The target is the Viral A-type inclusion protein from Sinomicrobium.

Target sequence: MRYLRLSTLWFTICIALTACNDKPSPETKEYNKLFDEVIAVHDEVMPEMGKLNTLAEALKKQNDTTRNYQGILDSLQLSHKAMMDWMKDFSEKFPYGEFDPKNSEPEELQAKIEILKEEKTEVYEMRDLMQESIAKAEKQLDLR

Starting minibinder: SERRDRYLRMAEEAYREAEASPGTNPGILRLLRTGVRAARKSDDEEFVREIAEIFEKQLASAQ

Predicted structure:
Amino acid sequence: MRYLRLSTLWFTICIALTACNDKPSPETKEYNKLFDEVIAVHDEVMPEMGKLNTLAEALKKQNDTTRNYQGILDSLQLSHKAMMDWMKDFSEKFPYGEFDPKNSEPEELQAKIEILKEEKTEVYEMRDLMQESIAKAEKQLDLR
Amino acid sequence: SERRDRYLRMAEEAYREAEASPGTNPGILRLLRTGVRAARKSDDEEFVREIAEIFEKQLASAQ
């Protein structure tokens, strides 16, 4: 059984050697992927924030009292608030320079991954609200 | 307005400080840059103030 004991020793040595790997852990990779995706969604729609106000002002000048008109105006306002609320919430949970996933406690990294999964849902909902609000306003104003 | 310009400078300083800080996440730098660019294009003092206050809080939290 000498070879079985040597095989066990080899497995133990290999496990110890892989513990010195410089590559990011799977958890660090997941953190970075989620973080980058959330920021990419924000970057996609943040440039359109000025358009929300421009469209709202143009709709007000139409002086339309229909329920559809009021709903479009409300959705533009909600889109602005949704972006600002998202930025406030995200900035509180992920301050710049505070957290490094490579040099973090495993439990803290996992907790932040779960927060990022929630942030991903919320940022996509915010994007969808904004893009839909803009599309409805542009259609109402015949700007397509 | 002088107030809007002051708020813009606050947001710009937060971006500059994050850019100079070692280890700042590149995604955070993009978020700050995108916010500054949006604020610079805007004549809406309230919007520029909102951006600046969020970024100022980010800066204070990093200390």

All structures and outcomes here are computed predictions, with no experimental affinity measurements behind them.

What does E17L do to the starting design? Binder E17, on helix 1, only grazes target Y96. The swap is disfavored by the calculation, so the starting design remains the incumbent, the design each new variant is built on. The leucine finds no stable partner, and binder Q58 loses its hydrogen bond to target S91. A greasy side chain is probably a poor trade where nothing buries it.

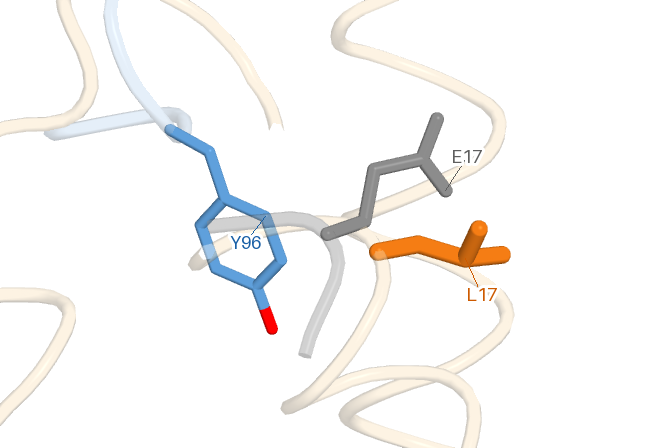
E17L beside target Y96, with the old side chain in gray, the new one in orange and the target in blue. In every panel, a dashed line is a polar contact in that particular model; the text counts only contacts that most of the models share.

How about N25R+R30L+T34Y? Binder N25 rests on target F35, while R30 lies against target I39 and forms a salt bridge with D43. Binder T34 hydrogen-bonds to that same aspartate and touches target H42 and M46. The calculation strongly disfavors this variant and cannot place it reliably on the target. Removing the aspartate's partners or crowding in a tyrosine could be responsible, but the swaps cannot be separated.

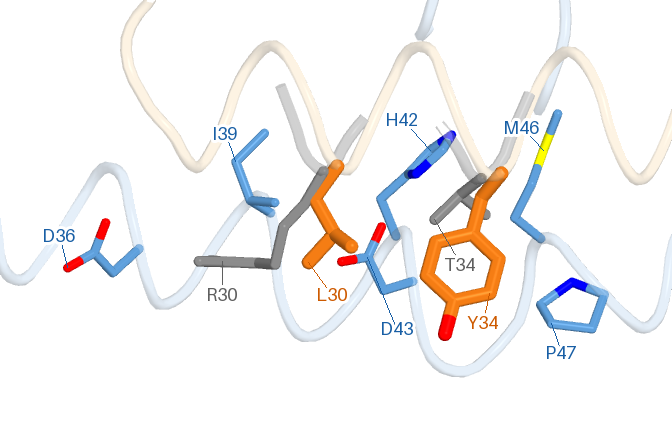
T34Y and R30L with target D36, I39, H42, D43, M46 and P47.

What happens with T24G? Binder T24 sits in the loop after helix 1, leaning on target Y96. This swap is strongly favored and gives a new incumbent. Glycine itself hardly meets the tyrosine, but the backbones of binder A18, S21 and N25 now hydrogen-bond to it, although some packing on target F35, M46 and M87 is lost. Glycine's flexibility likely lets the loop settle around Y96.

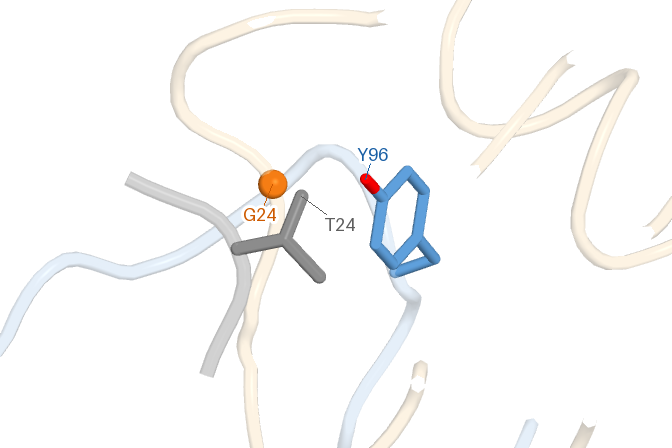
T24G next to target Y96.

Does A18I make a difference? Binder A18, on helix 1, touches target Y96 and hydrogen-bonds to it through the backbone. The calculation favors the swap, and it is carried forward. Isoleucine keeps both interactions, while binder L31, K57 and A62 gain packing on target H42, E92 and Y96, respectively. A larger nonpolar side chain may cover the tyrosine ring more fully.

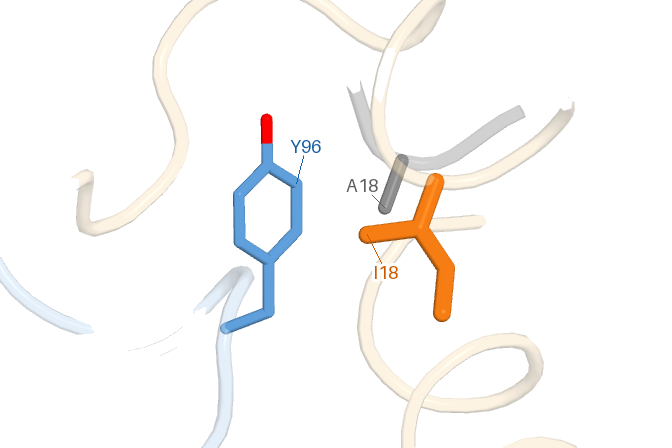
A18I next to target Y96.

And F55Y? Binder F55, on helix 3, makes only glancing contact with target M87. The calculation has no real preference, so the incumbent stays. Tyrosine is just as marginal a partner for M87, and binder K57 slips off target E92. The added hydroxyl seems to have little to do here.

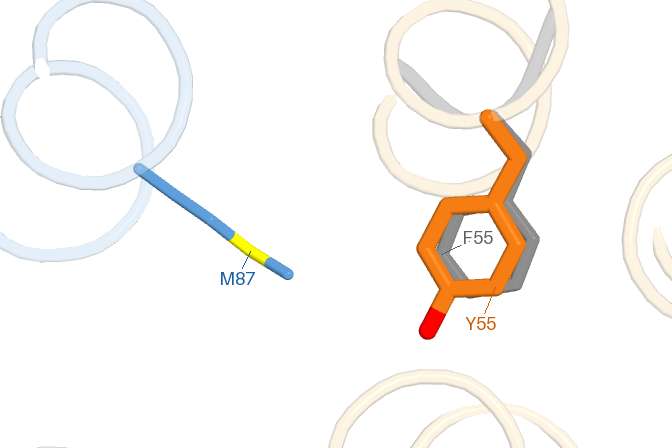
F55Y near target M87.

Where does I18K+S61T+A62L lead? All three binder positions meet target Y96: I18 by packing and a backbone hydrogen bond, S61 by a hydrogen bond to the tyrosine's backbone, and A62 by packing. The combination is heavily disfavored. Lysine preserves the contacts at 18, but binder T61 and L62 merely skim the target loop, and N25 loses its hold on Y96. The fit around the tyrosine appears to loosen, with no single swap clearly to blame.

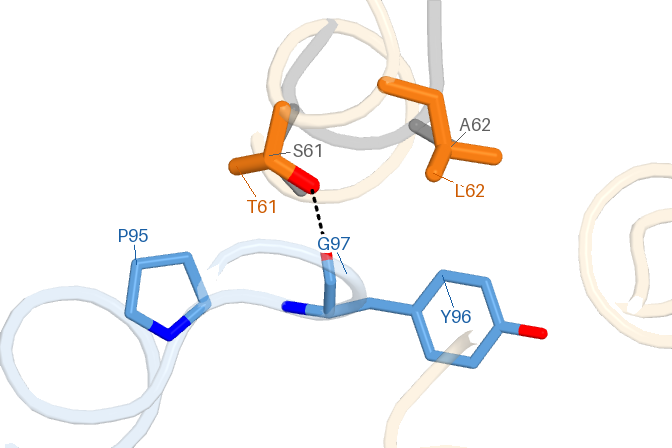
S61T and A62L with target P95, Y96 and G97.

What comes of G27F+I28M+G35A, all on helix 2? Binder G27 brushes target F35 and I39, and binder G35 brushes target M46 and M87. Binder I28 sits against the target's aromatic F35, F90, F94 and Y96. The variant is favored by the calculation, and all three swaps enter the incumbent.

Binder F27 now lies on target N32, F35 and D36, M28 keeps the aromatic partners and adds target S91, and A35 makes only light contact. Binder R30 also gains a hydrogen bond to the backbone of target D36. Fuller packing is a plausible explanation, though the credit belongs to the set.

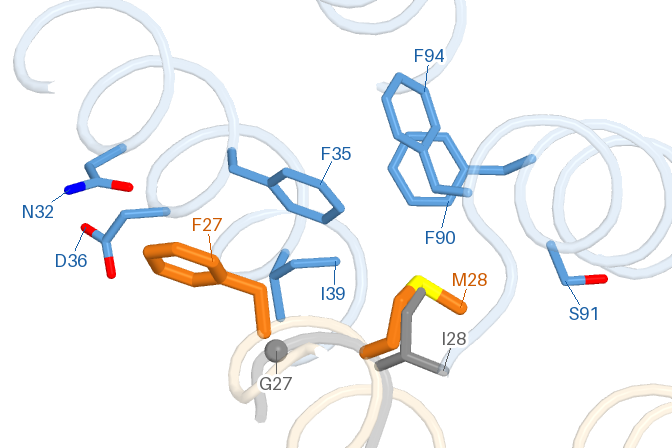
I28M and G27F with target N32, F35, D36, I39, F90, S91 and F94.

How does G24S+L31I+A35Y fare? Binder G24 and A35 are only lightly engaged, whereas L31 nestles among target I39, H42, W86 and F90. The calculation disfavors it by a wide margin. Isoleucine retains leucine's partners, and the new tyrosine reaches target H42, M46 and M87, yet binder R30 loses its salt bridge to target D43. Added contacts need not mean a better fit: the tyrosine may displace helix 2, or serine may undo the loop freedom that glycine offered.

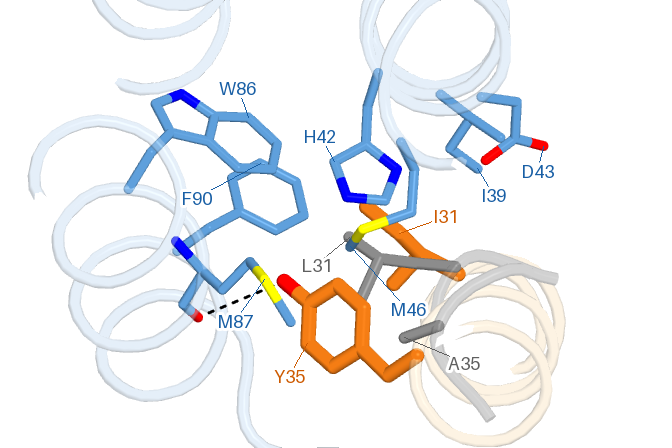
L31I and A35Y with target I39, H42, D43, M46, W86, M87 and F90.

What about F27Q? Binder F27 covers target N32, F35 and D36. The result is essentially a tie, and phenylalanine is retained. Glutamine hydrogen-bonds to target D36 and the backbone of N32 while touching F35 and I39, but binder R30 gives up its links to D36. This partly polar patch can apparently be served by either a ring or an amide.

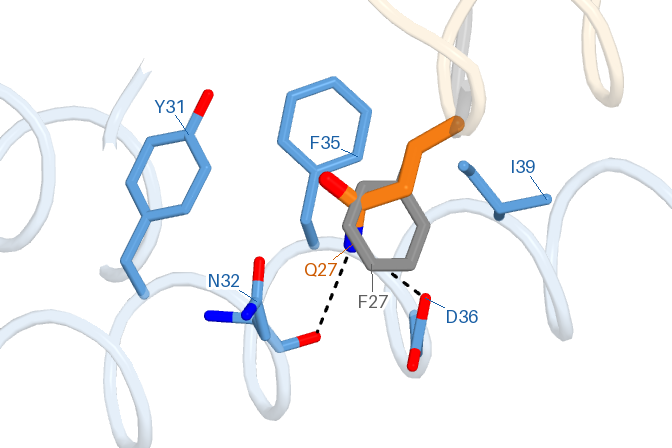
F27Q with target Y31, N32, F35, D36 and I39.

What follows from M28Y+E50K+S61K? Binder M28 occupies the target's aromatic cluster, E50 hydrogen-bonds to target H80 and touches M84, and S61 bonds to the backbone of target Y96 and G97. This variant is sharply disfavored. The binder adopts a different pose in which none of the new side chains holds a lasting contact. A rigid ring might not fit at 28, and the lysines might disrupt polar pairings, but neither idea is tested alone.

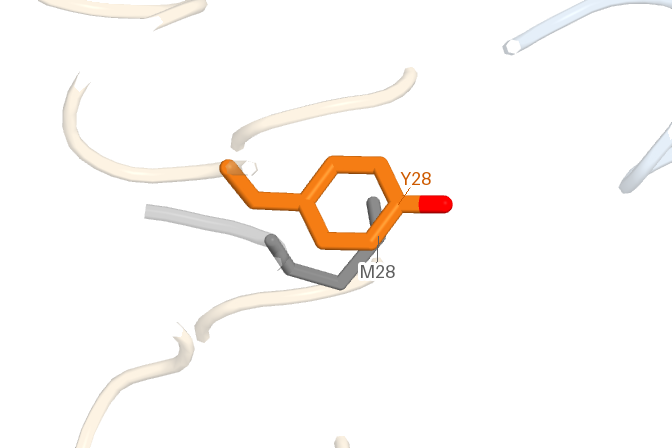
M28Y, with the incumbent overlaid on the variant's pose and no target residue near enough to draw.

Does L29V matter? Binder L29, on helix 2, is another neighbor of target Y96. The swap is neither favored nor disfavored, and leucine stays. Valine still reaches the tyrosine, and binder S21 gains packing there, while R30 loses its bonds to target D43 and the D36 backbone. A smaller nonpolar side chain seems sufficient at 29.

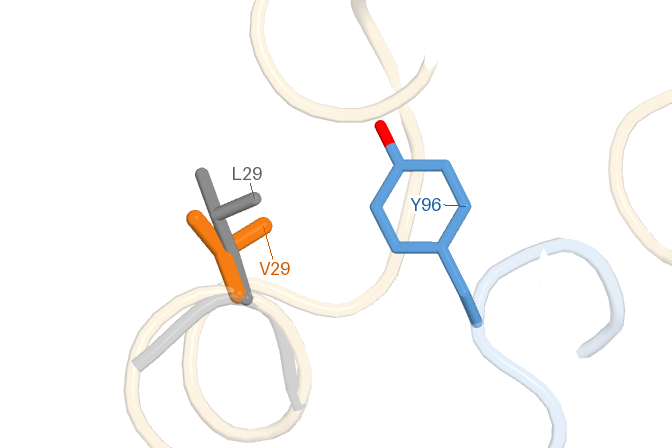
L29V next to target Y96.

How is F27V+L31D+A38Y received? Binder F27 lies across target N32, F35 and D36, L31 fills the pocket by target W86 and F90, and A38 meets target M46. The calculation strongly disfavors the trio, and no dependable pose emerges. Burying an aspartate in a largely nonpolar pocket is a likely cost, since charged groups resist losing their water, though the bulk at 38 could also interfere.

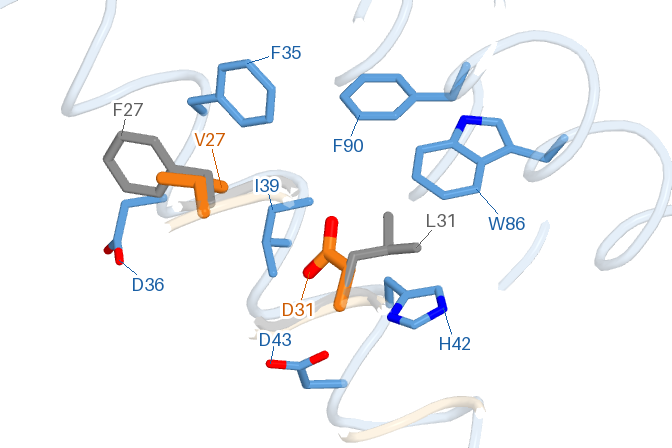
L31D and F27V overlaid on the incumbent's pose, with target F35, D36, I39, H42, D43, W86 and F90.

What does M28E change? Binder M28 contacts target F35, F90, S91, F94 and Y96. The swap is disfavored by the calculation. Glutamate keeps F35 and Y96 and hydrogen-bonds to the backbone of target G97, but leaves the other partners behind. Binder I18 and S21 also lose their backbone bonds to Y96. As a lone swap, this is fairly direct evidence that the aromatic cluster prefers a nonpolar side chain to an acid.

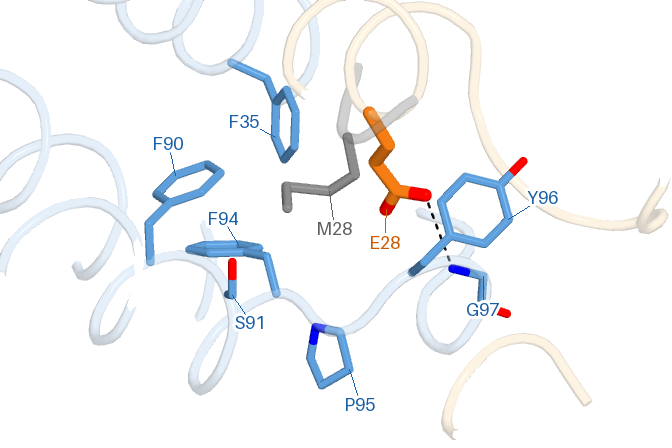
M28E with target F35, F90, S91, F94, P95, Y96 and G97.

And L29N+A35V+D43E? Binder L29 leans on target Y96, A35 grazes target H42, M46 and M87, and the binder's own D43, in a loop, just reaches target N53. The calculation favors the incumbent over this variant. Asparagine hydrogen-bonds to Y96, valine settles against both methionines, and glutamate has no consistent partner. Meanwhile, binder S21 and N25 lose their backbone bonds to Y96, which may outweigh the gains.

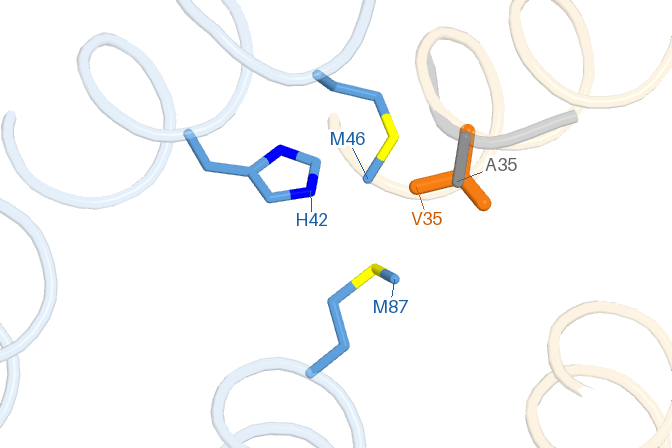
A35V with target H42, M46 and M87.

What is the effect of F27A+L31E+I51L? Binder F27 sits over target N32, F35 and D36, L31 against target I39, H42, W86 and F90, and I51 against target M84 and M87. The set comes out disfavored. Alanine touches target F35 and I39, and leucine keeps both methionines, but glutamate no longer reaches W86 or F90. Backbone bonds to target Y96 are lost too. An acid at 31 is again a suspect, although again it arrives with other swaps.

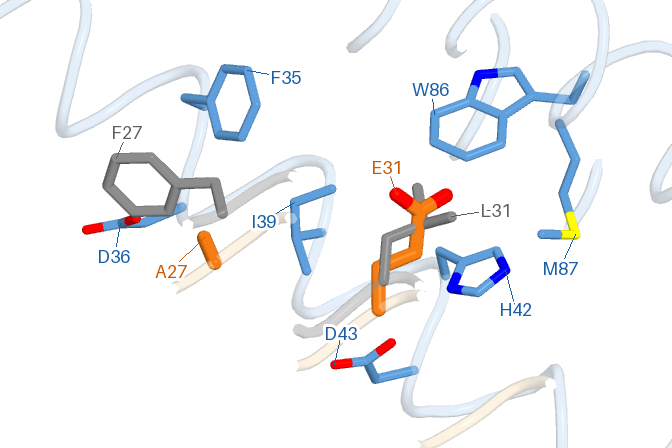
L31E and F27A with target F35, D36, I39, H42, D43, W86 and M87.

How does I18T+T34D+A62V compare? Binder I18 and A62 both touch target Y96, and T34 hydrogen-bonds to target D43 amid H42, M46 and P47. The calculation disfavors the change. The new residues at 18 and 62 keep their contacts, but binder D34 loses most of threonine's packing and puts a negative charge beside target D43. Repulsion in place of a hydrogen bond is the likeliest explanation.

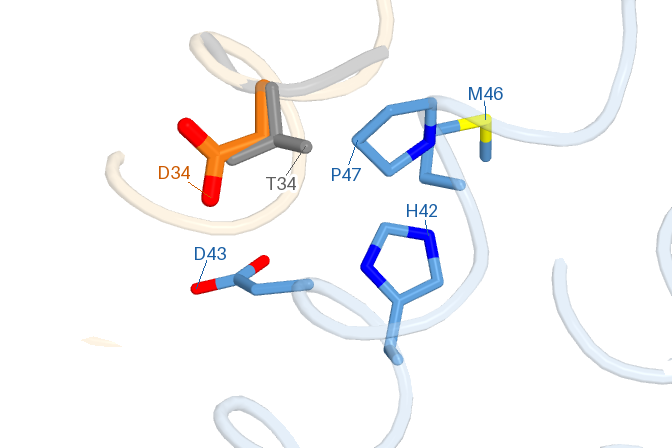
T34D with target H42, D43, M46 and P47.

What about L31M alone? Binder L31 is surrounded by target I39, H42, W86 and F90. The two designs come out about level, leaving the incumbent in place. Methionine keeps the first three partners and exchanges F90 for target M87. The pocket appears to tolerate a different shape when the side chain remains nonpolar and similar in size.

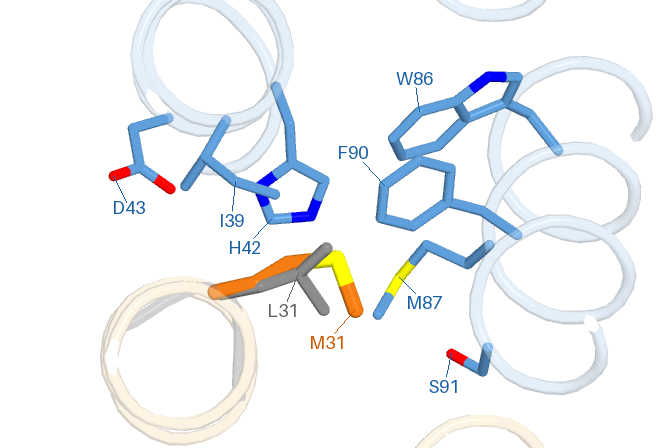
L31M with target I39, H42, D43, W86, M87, F90 and S91.

Where does N25I+R30N+A62I land? Binder N25 hydrogen-bonds to target Y31 and the Y96 backbone and touches F35. Binder R30 forms salt bridges with target D36 and D43, and A62 rests on target Y96. This variant is disfavored by the calculation. Binder I25 keeps the backbone bond but not the bond to Y31, I62 stays on Y96, and N30 forms neither salt bridge. Lost polar pairing may be the cost, along with binder M28 drawing away from target F94 and Y96.

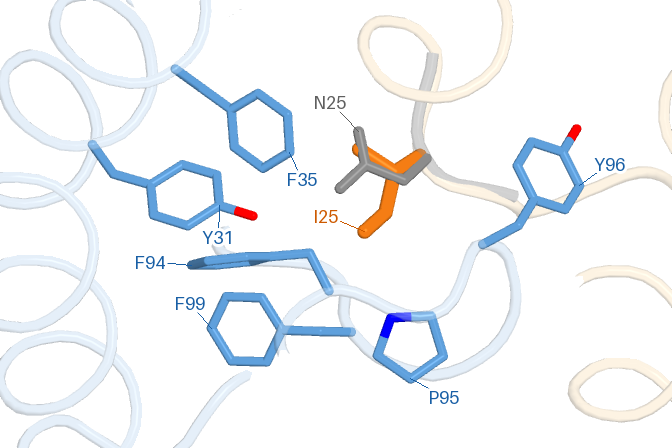
N25I with target Y31, F35, F94, P95, Y96 and F99.

The best design overall carries A18I+T24G+G27F+I28M+G35A. The calculation strongly favors it over the start and models its interface with confidence.

Final sequence: SERRDRYLRMAEEAYREIEASPGGNPFMLRLLRTAVRAARKSDDEEFVREIAEIFEKQLASAQ

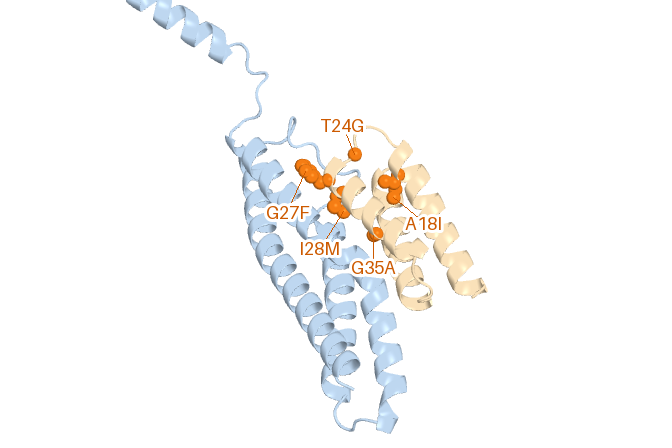
The whole final complex, with the target in pale blue, the binder in pale orange and the side chains that differ from the start as orange spheres.

So what does this target want from a binder? Above all, the predictions favor a close wrap around target Y96. That means glycine at binder position 24, backbone hydrogen bonds from 18, 21 and 25, and nonpolar cover from isoleucine at 18 and leucine or valine at 29.

On helix 2, they favor medium-sized nonpolar side chains: methionine at 28 for the target's aromatic cluster, and leucine or methionine at 31 for the pocket by target W86. Binder R30 and T34 complement the target's acidic D36 and D43, while position 27 accepts phenylalanine or glutamine. On helix 3, binder F47, I51 and I54 cover the target's methionine-rich surface, and E50, Q58 and S61 add hydrogen bonds, though none of these was tested alone.

The predictions argue against an acid at binder position 28 and leucine at 17. With less certainty, because the swaps came in groups, they also discourage acids at 31 and 34, bulky rings at 28, 35 and 38, and giving up the arginine at 30. Several disfavored variants gain contacts elsewhere while losing backbone bonds to target Y96, so those bonds are worth checking after any swap.